# Side-chain replacements in a minibinder against peptide deformylase

A cysteine in a loop is the most distinctive residue of this site on peptide deformylase from Bacillota. In this enzyme family, it joins two histidines in holding the catalytic metal. Around it lie glycine-rich stretches of backbone, nonpolar patches and several acidic side chains.

Target sequence: MAIQKIVMYPAEVLEKKCRPVVKFDRKLAKLLDDMYDTMIEYDGVGLAAPQIGIDERIAIVDIDNELGTIELINPQILKTSGEQNGPEGCLSFPDLFGEVTRPNYVKIEAYNRKGKKYTLEAEEFLARAILHEIDHLDGILFTTKVSRYLEEDELKGVEIE

The binder has 63 residues, with two helices followed by a C-terminal loop.

Starting sequence: SAADLSPGELRALRRSFRDRFSALSAKFARIKDLSRGDQDALYAEFAQFLRDQMEAGLNFRFQ

Co-folded model of the target and the binder:
Amino acid sequence: MAIQKIVMYPAEVLEKKCRPVVKFDRKLAKLLDDMYDTMIEYDGVGLAAPQIGIDERIAIVDIDNELGTIELINPQILKTSGEQNGPEGCLSFPDLFGEVTRPNYVKIEAYNRKGKKYTLEAEEFLARAILHEIDHLDGILFTTKVSRYLEEDELKGVEIE
Amino acid sequence: SAADLSPGELRALRRSFRDRFSALSAKFARIKDLSRGDQDALYAEFAQFLRDQMEAGLNFRFQ
């Protein structure tokens, strides 16, 4: 299995708290590889397991920086600070973008596919992407945090003269 | 369009749009510091980003 089907809102799996991963085995590794292929196929920078119908605390983020693909297995937020406002979209909500305020900084701990714990500090776009994916694992959709929708029709009235 | 590109060219195109989105996100992070006119220009810049990536044959989503 390489490219998985994206679960679209509304779906129950998108709105429930995901179960912890307890086995760090080859099935987990294959799932992560399939999630990566799926994220790339749909031009995403992140993907959470509930978006492919799996209620486990697994997500990936890859903003194409020096860190490569970040594997967020059983992630926990240790610290946040600051504030940023910016556009977000989600593969489970086609054609929808919204303005969302999030912390500018996040420190997390999580596990990689080998079951090794790590910590990561992120700021700006990377922090936003990580927090978006962690929300998915708690059944929290970005639409609950949107202050203003940025749909193409709503933006047509904004012209540069 | 993305349909006409080699895998390497497609990766470069996607990176270009990801860099653009990241730069837009940085500007949005300070949107409250902008005048109303500059805020309108930033939203117009985002609208142009959406049109450009769609015209390139991409379907860029945040996640």

All structures here are computer models, and every effect on binding is predicted from them rather than measured.

## Round 1: R14E

Arg14, in the binder's first helix, forms a salt bridge with target Asp43. Replacing it with glutamate is predicted to impair binding. The variant has no reliable placement on the target, so its contacts are unknown, but repulsion between two carboxylates is a likely cause.

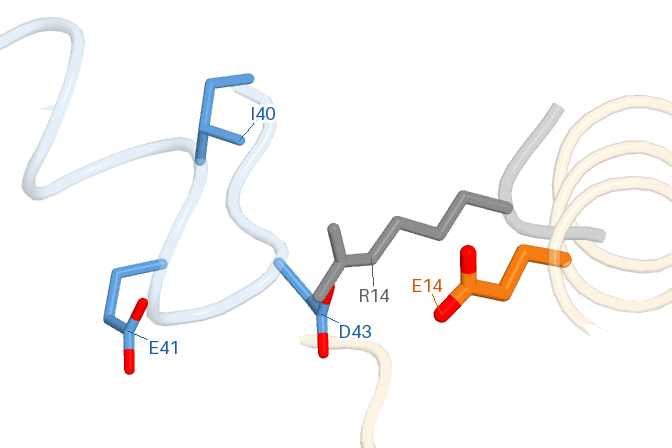
R14E beside target Ile40, Glu41 and Asp43, with the old side chain in gray, the new one in orange and target residues in blue. The close-ups each come from a single predicted structure, whose polar contacts are dashed; the text follows the consensus of the predictions, so the two can differ.

## Round 2: F28I

Isoleucine replaces binder Phe28, a first-helix residue that rests on target Gly86 and Pro87. The modelled interface deteriorates, and no dependable pose emerges. A flat ring probably covers this stretch of strand better than a short, branched side chain can.

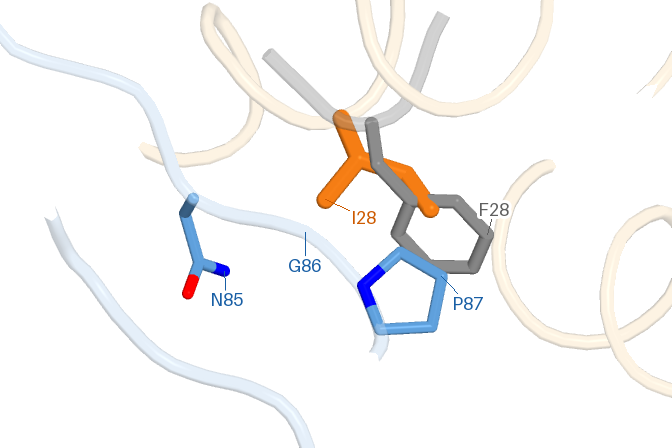
F28I with target Asn85, Gly86 and Pro87.

## Round 3: Y43Q and R61H

Binder Tyr43, in the second helix, hydrogen-bonds to target Glu99 and lies against Leu150, while binder Arg61, in the terminal loop, touches target Leu91. Changing them to glutamine and histidine, respectively, is predicted to diminish binding. The resulting complex is too uncertain to read. Both side chains lose reach, and either could be responsible.

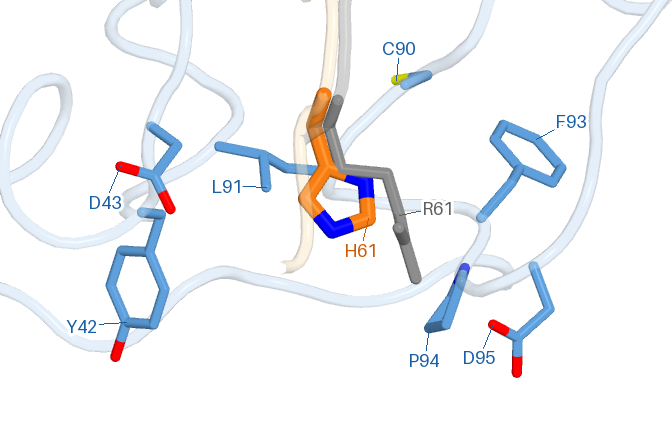
R61H among target residues including Asp43, Cys90, Leu91 and Pro94.

## Round 4: D40F

Asp40, in the binder's second helix, makes no lasting contact with the target. With phenylalanine in its place, the modelled interface deteriorates. The binder's position becomes uncertain, and the contacts offer no explanation.

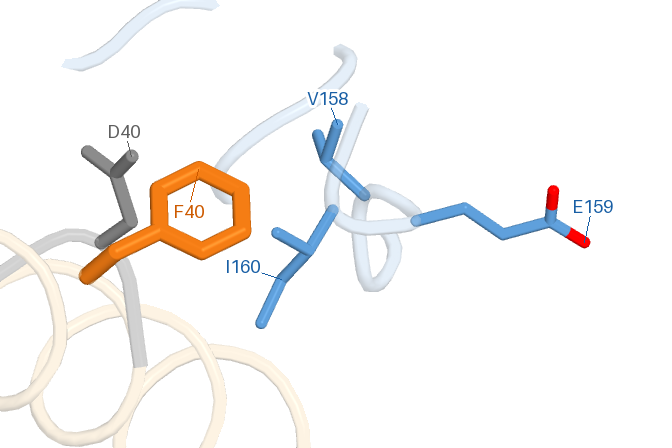
D40F near target Val158, Glu159 and Ile160.

## Round 5: S25Q

Binder Ser25, which touches target Phe125 from the first helix, becomes glutamine. Predicted binding is essentially unchanged, so the replacement is not carried forward.

Gln25 stays against Phe125 and adds a hydrogen bond to the backbone of target Pro87. Elsewhere, binder Arg18 gains a salt bridge with target Asp62, but binder Asp19 approaches the like charge of target Asp64, and the terminal loop loses contacts with target Gly89, Leu91 and His132. The gains and losses may simply cancel.

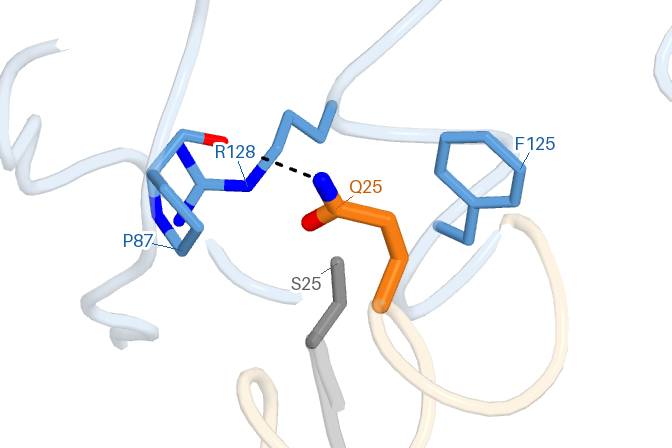
S25Q with target Pro87, Phe125 and Arg128.

## Round 6: D40V

Valine now replaces binder Asp40, which has no regular partner on the target. The change is predicted to impair binding and yields no trustworthy pose. Contacts again give no reason, although a nonpolar group may be a poor substitute for an aspartate that favors water.

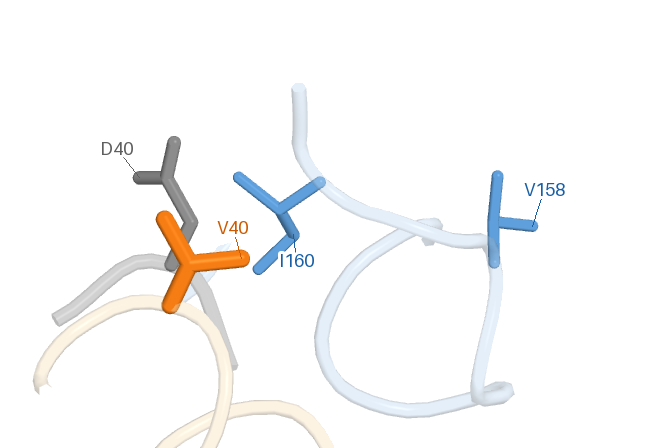
D40V near target Val158 and Ile160.

## Round 7: D40A and R61E

This round trims binder Asp40 to alanine and reverses the charge of binder Arg61, the neighbor of target Leu91. The modelled interface deteriorates, leaving the binder without a well-defined position. An added carboxylate may suit this acidic site poorly, but the other replacements of Asp40 are unfavorable on their own, so the loss cannot be assigned to Glu61.

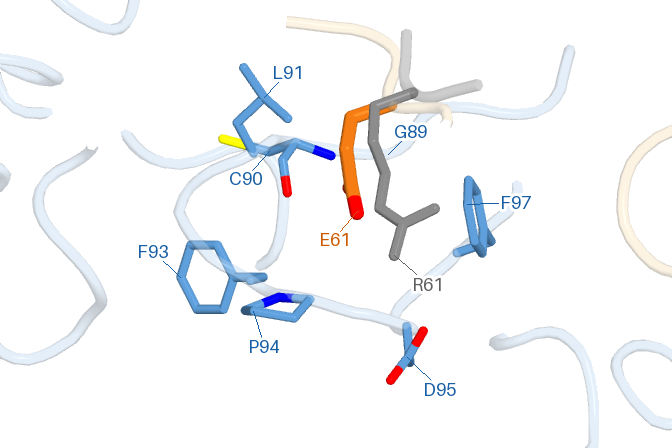
R61E beside the target loop containing Cys90, Leu91, Pro94 and Asp95.

## Round 8: F28Y and F62D

Binder Phe28, over target Gly86 and Pro87, gains a hydroxyl. Binder Phe62 becomes aspartate, at a loop position that touches target Glu88 and Gly89 and shares a backbone hydrogen bond with Val45. Together the replacements are predicted to diminish binding, and no clear arrangement results. Putting a negative charge near Glu88 is a plausible cost, though the tyrosine may also contribute.

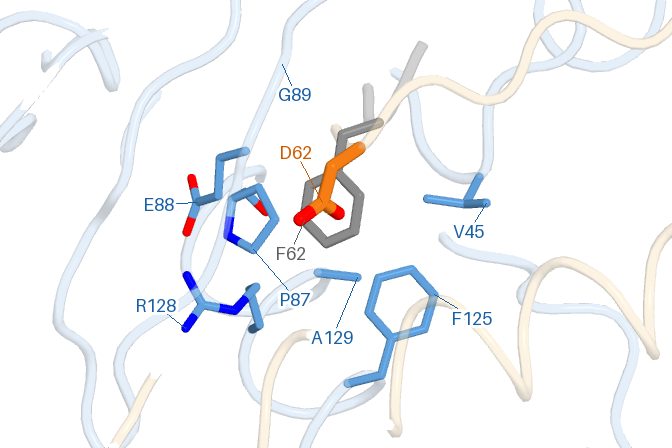
F62D with target residues including Val45, Glu88, Gly89 and Phe125.

## Round 9: F46I

From the second helix, binder Phe46 reaches target Pro87, Leu150 and Leu155. Isoleucine here is predicted to impair binding. Its contacts cannot be assigned with confidence, but it is probably too short to span the same nonpolar patch.

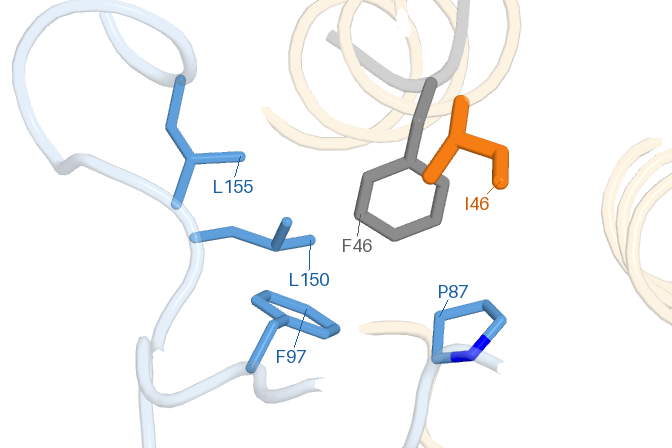
F46I with target Pro87, Phe97, Leu150 and Leu155.

## Round 10: F28A

Alanine removes the ring that binder Phe28 lays over target Gly86 and Pro87. The modelled interface deteriorates, with no convincing pose. Taken with the isoleucine result, this suggests that the position needs a broad surface as well as nonpolar character.

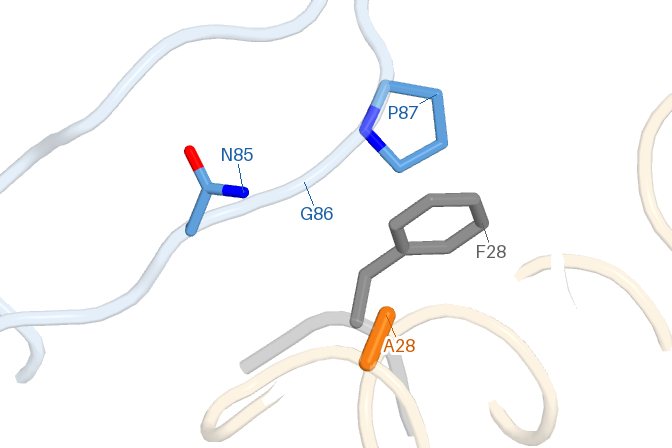
F28A laid onto the earlier design's pose, with target Asn85, Gly86 and Pro87.

## Round 11: R14K and F21S

Two first-helix residues change: Arg14, paired with target Asp43, becomes lysine, and Phe21, against target Pro87 and Phe125, becomes serine. The pair is predicted to diminish binding, and the starting sequence remains the best design so far. The new contacts are unresolved. Lysine preserves the charge whereas serine gives up a whole ring, making F21S the likelier cause, though neither is tested alone.

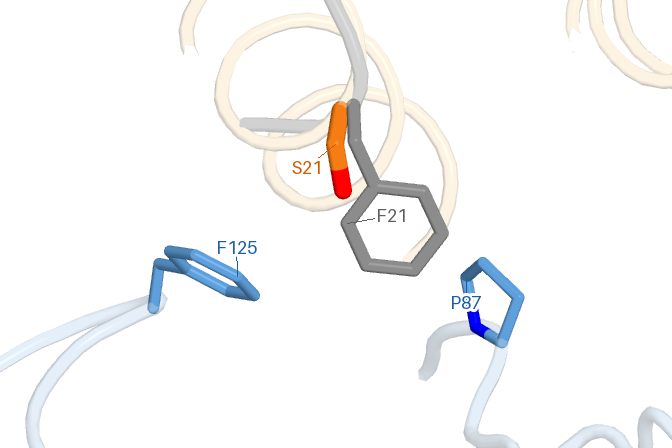
F21S laid onto the earlier design's pose, with target Pro87 and Phe125.

## Round 12: S22M

Methionine replaces binder Ser22, a first-helix residue touching target Phe125. The modelled interface improves greatly, and this becomes the best design so far.

Met22 keeps the Phe125 contact and also reaches target Ile63. Its long, flexible side chain probably fills a nonpolar space between the two that the small, polar serine leaves open.

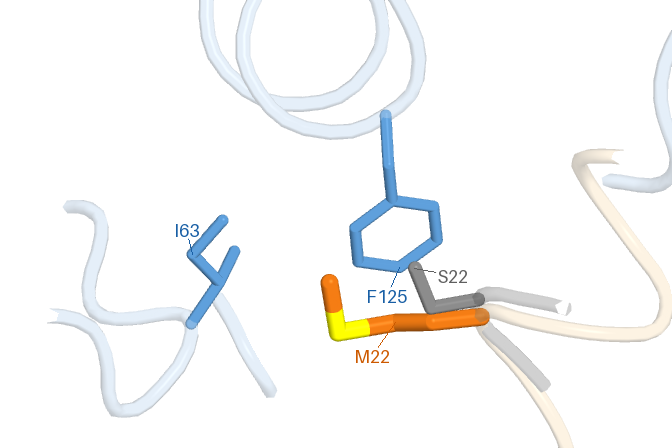
S22M with target Ile63 and Phe125.

## Round 13: Q63F

The binder's last residue, Gln63, becomes phenylalanine. In the Met22 design, the glutamine makes backbone hydrogen bonds with target Gly89 and Leu91, and it both touches and hydrogen-bonds to His132. The replacement is predicted to boost binding and is carried forward.

Phe63 nestles among target Val45, Glu88, Gly89, Phe125, Arg128, Ala129 and His132, while its backbone bonds to Gln51 and Leu91. Burying a ring in this pocket likely outweighs the lost hydrogen bonds. Contacts also shift farther away: binder Phe21 reaches target Phe97, binder Ala47 meets target Glu152, and binder Leu50 trades target Leu155 for Glu151.

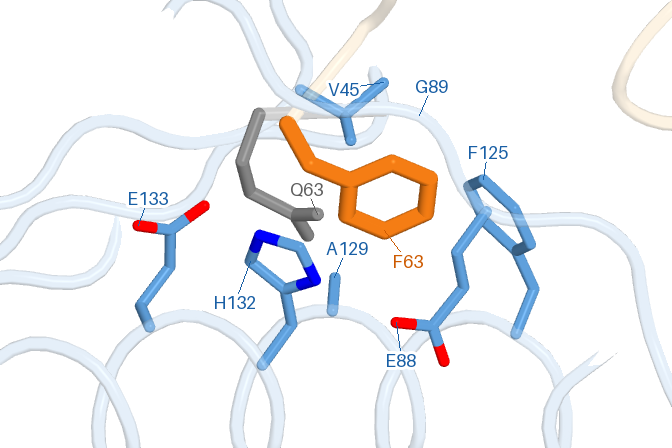
Q63F among target residues including Val45, Phe125, Ala129 and His132.

## Round 14: R14K and F60M

Binder Arg14 becomes lysine, and Phe60, in the terminal loop, becomes methionine. Both old residues touch target Asp43, with the arginine also forming a salt bridge to it and a hydrogen bond to the backbone of target Glu41. The modelled interface improves, and both replacements join the best design so far.

Lys14 retains the salt bridge without the Glu41 bond, and Met60 stays against Asp43. Binder Arg61 loses a backbone hydrogen bond with target Cys90 and its contact with Leu91. These changes do not explain the gain, and neither replacement can be credited alone. The tolerance of lysine here does fit the idea that F21S drives the loss in round 11.

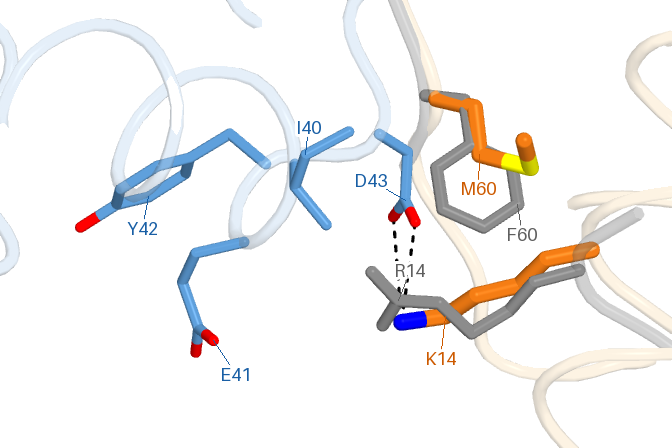
R14K and F60M with target Ile40, Glu41, Tyr42 and Asp43.

## Round 15: I31Y and F62N

Binder Ile31, which touches target Asn85 from the loop between the helices, becomes tyrosine. Binder Phe62, now resting on target Phe97 with its backbone bonded to Val45, becomes asparagine. The combination is predicted to impair binding severely and is set aside.

Both new residues keep those partners, yet binder Ala47, Leu50 and Met54 all lose touch with target Glu152. A small polar amide may cover Phe97 less well, or the bulkier tyrosine may shift the second helix. This round cannot separate the two effects.

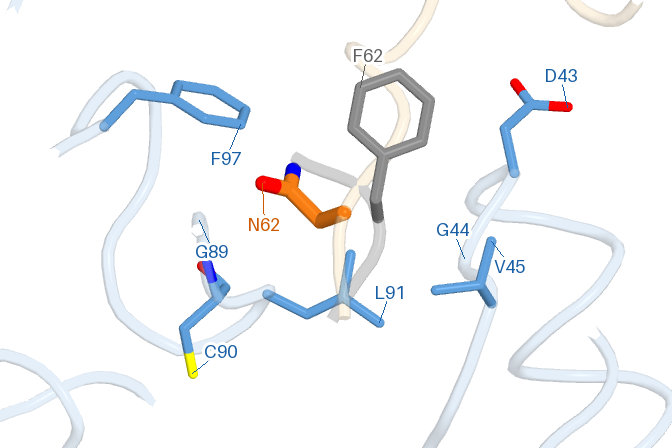
F62N with target residues including Val45, Gly89 and Phe97.

## Round 16: F63K

Lysine replaces binder Phe63 in the pocket lined by target Val45, Phe125, Ala129, His132 and their neighbors. The modelled interface deteriorates sharply, so phenylalanine stays.

Lys63 forms a salt bridge with target Glu133, hydrogen-bonds to Gln51 and touches Cys90, Leu91 and His132. However, most of the ring's packing disappears, as does the backbone bond between binder Phe62 and target Val45. The new salt bridge probably cannot repay those losses and the cost of taking a charge out of water.

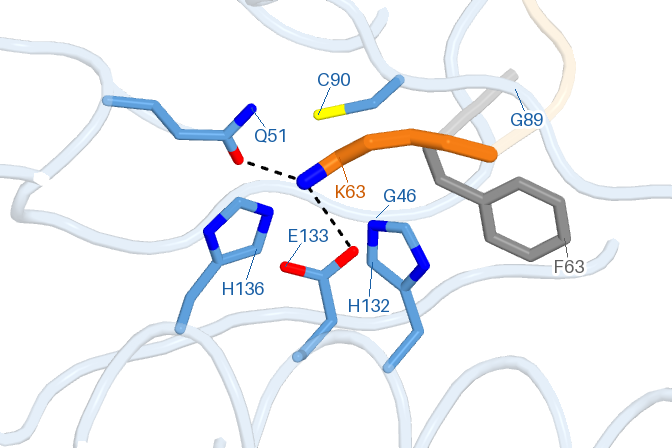
F63K among target residues including Gln51, Cys90, His132 and Glu133.

## The best design and what the target favors

The best design overall comes from round 14 and carries R14K, S22M, F60M and Q63F. It is predicted to bind far better than the start, with a confidently modelled interface.

Final sequence: SAADLSPGELRALKRSFRDRFMALSAKFARIKDLSRGDQDALYAEFAQFLRDQMEAGLNMRFF

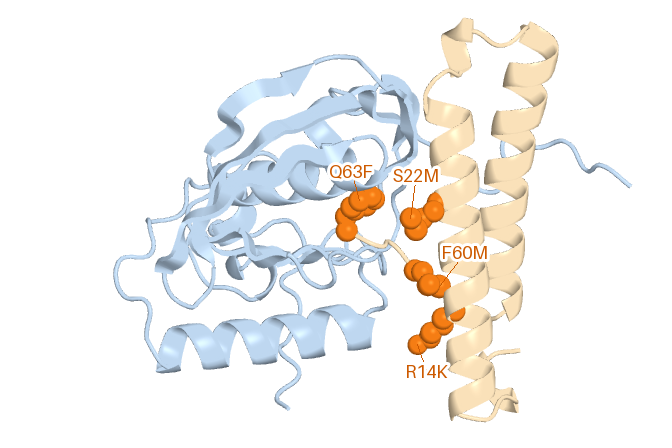
The whole final complex, with the target in pale blue, the binder in pale orange and the side chains that differ from the start as orange spheres.

The predictions favor nonpolar side chains large enough to fill the target's recesses. The clearest cases are binder Met22, spanning target Ile63 and Phe125, and binder Phe63, in the pocket beside target His132. They also favor aromatic rings around target Pro87, at binder positions 28 and 46 and probably 21. Binder Tyr43, Arg61 and Phe62 appear worth keeping, though that evidence comes only from paired replacements.

On the acidic side of the site, the models favor a positive residue at binder position 14, facing target Asp43. Binder Arg15 and Arg18 likewise pair with target Asp64, and binder Lys32 with target Glu83, but those positions are untested.

The predictions argue against a negative charge at binder position 14, smaller side chains at 28 or 46, and nonpolar replacements for Asp40. At position 63, they favor an aromatic ring over lysine, even when the lysine finds a salt bridge.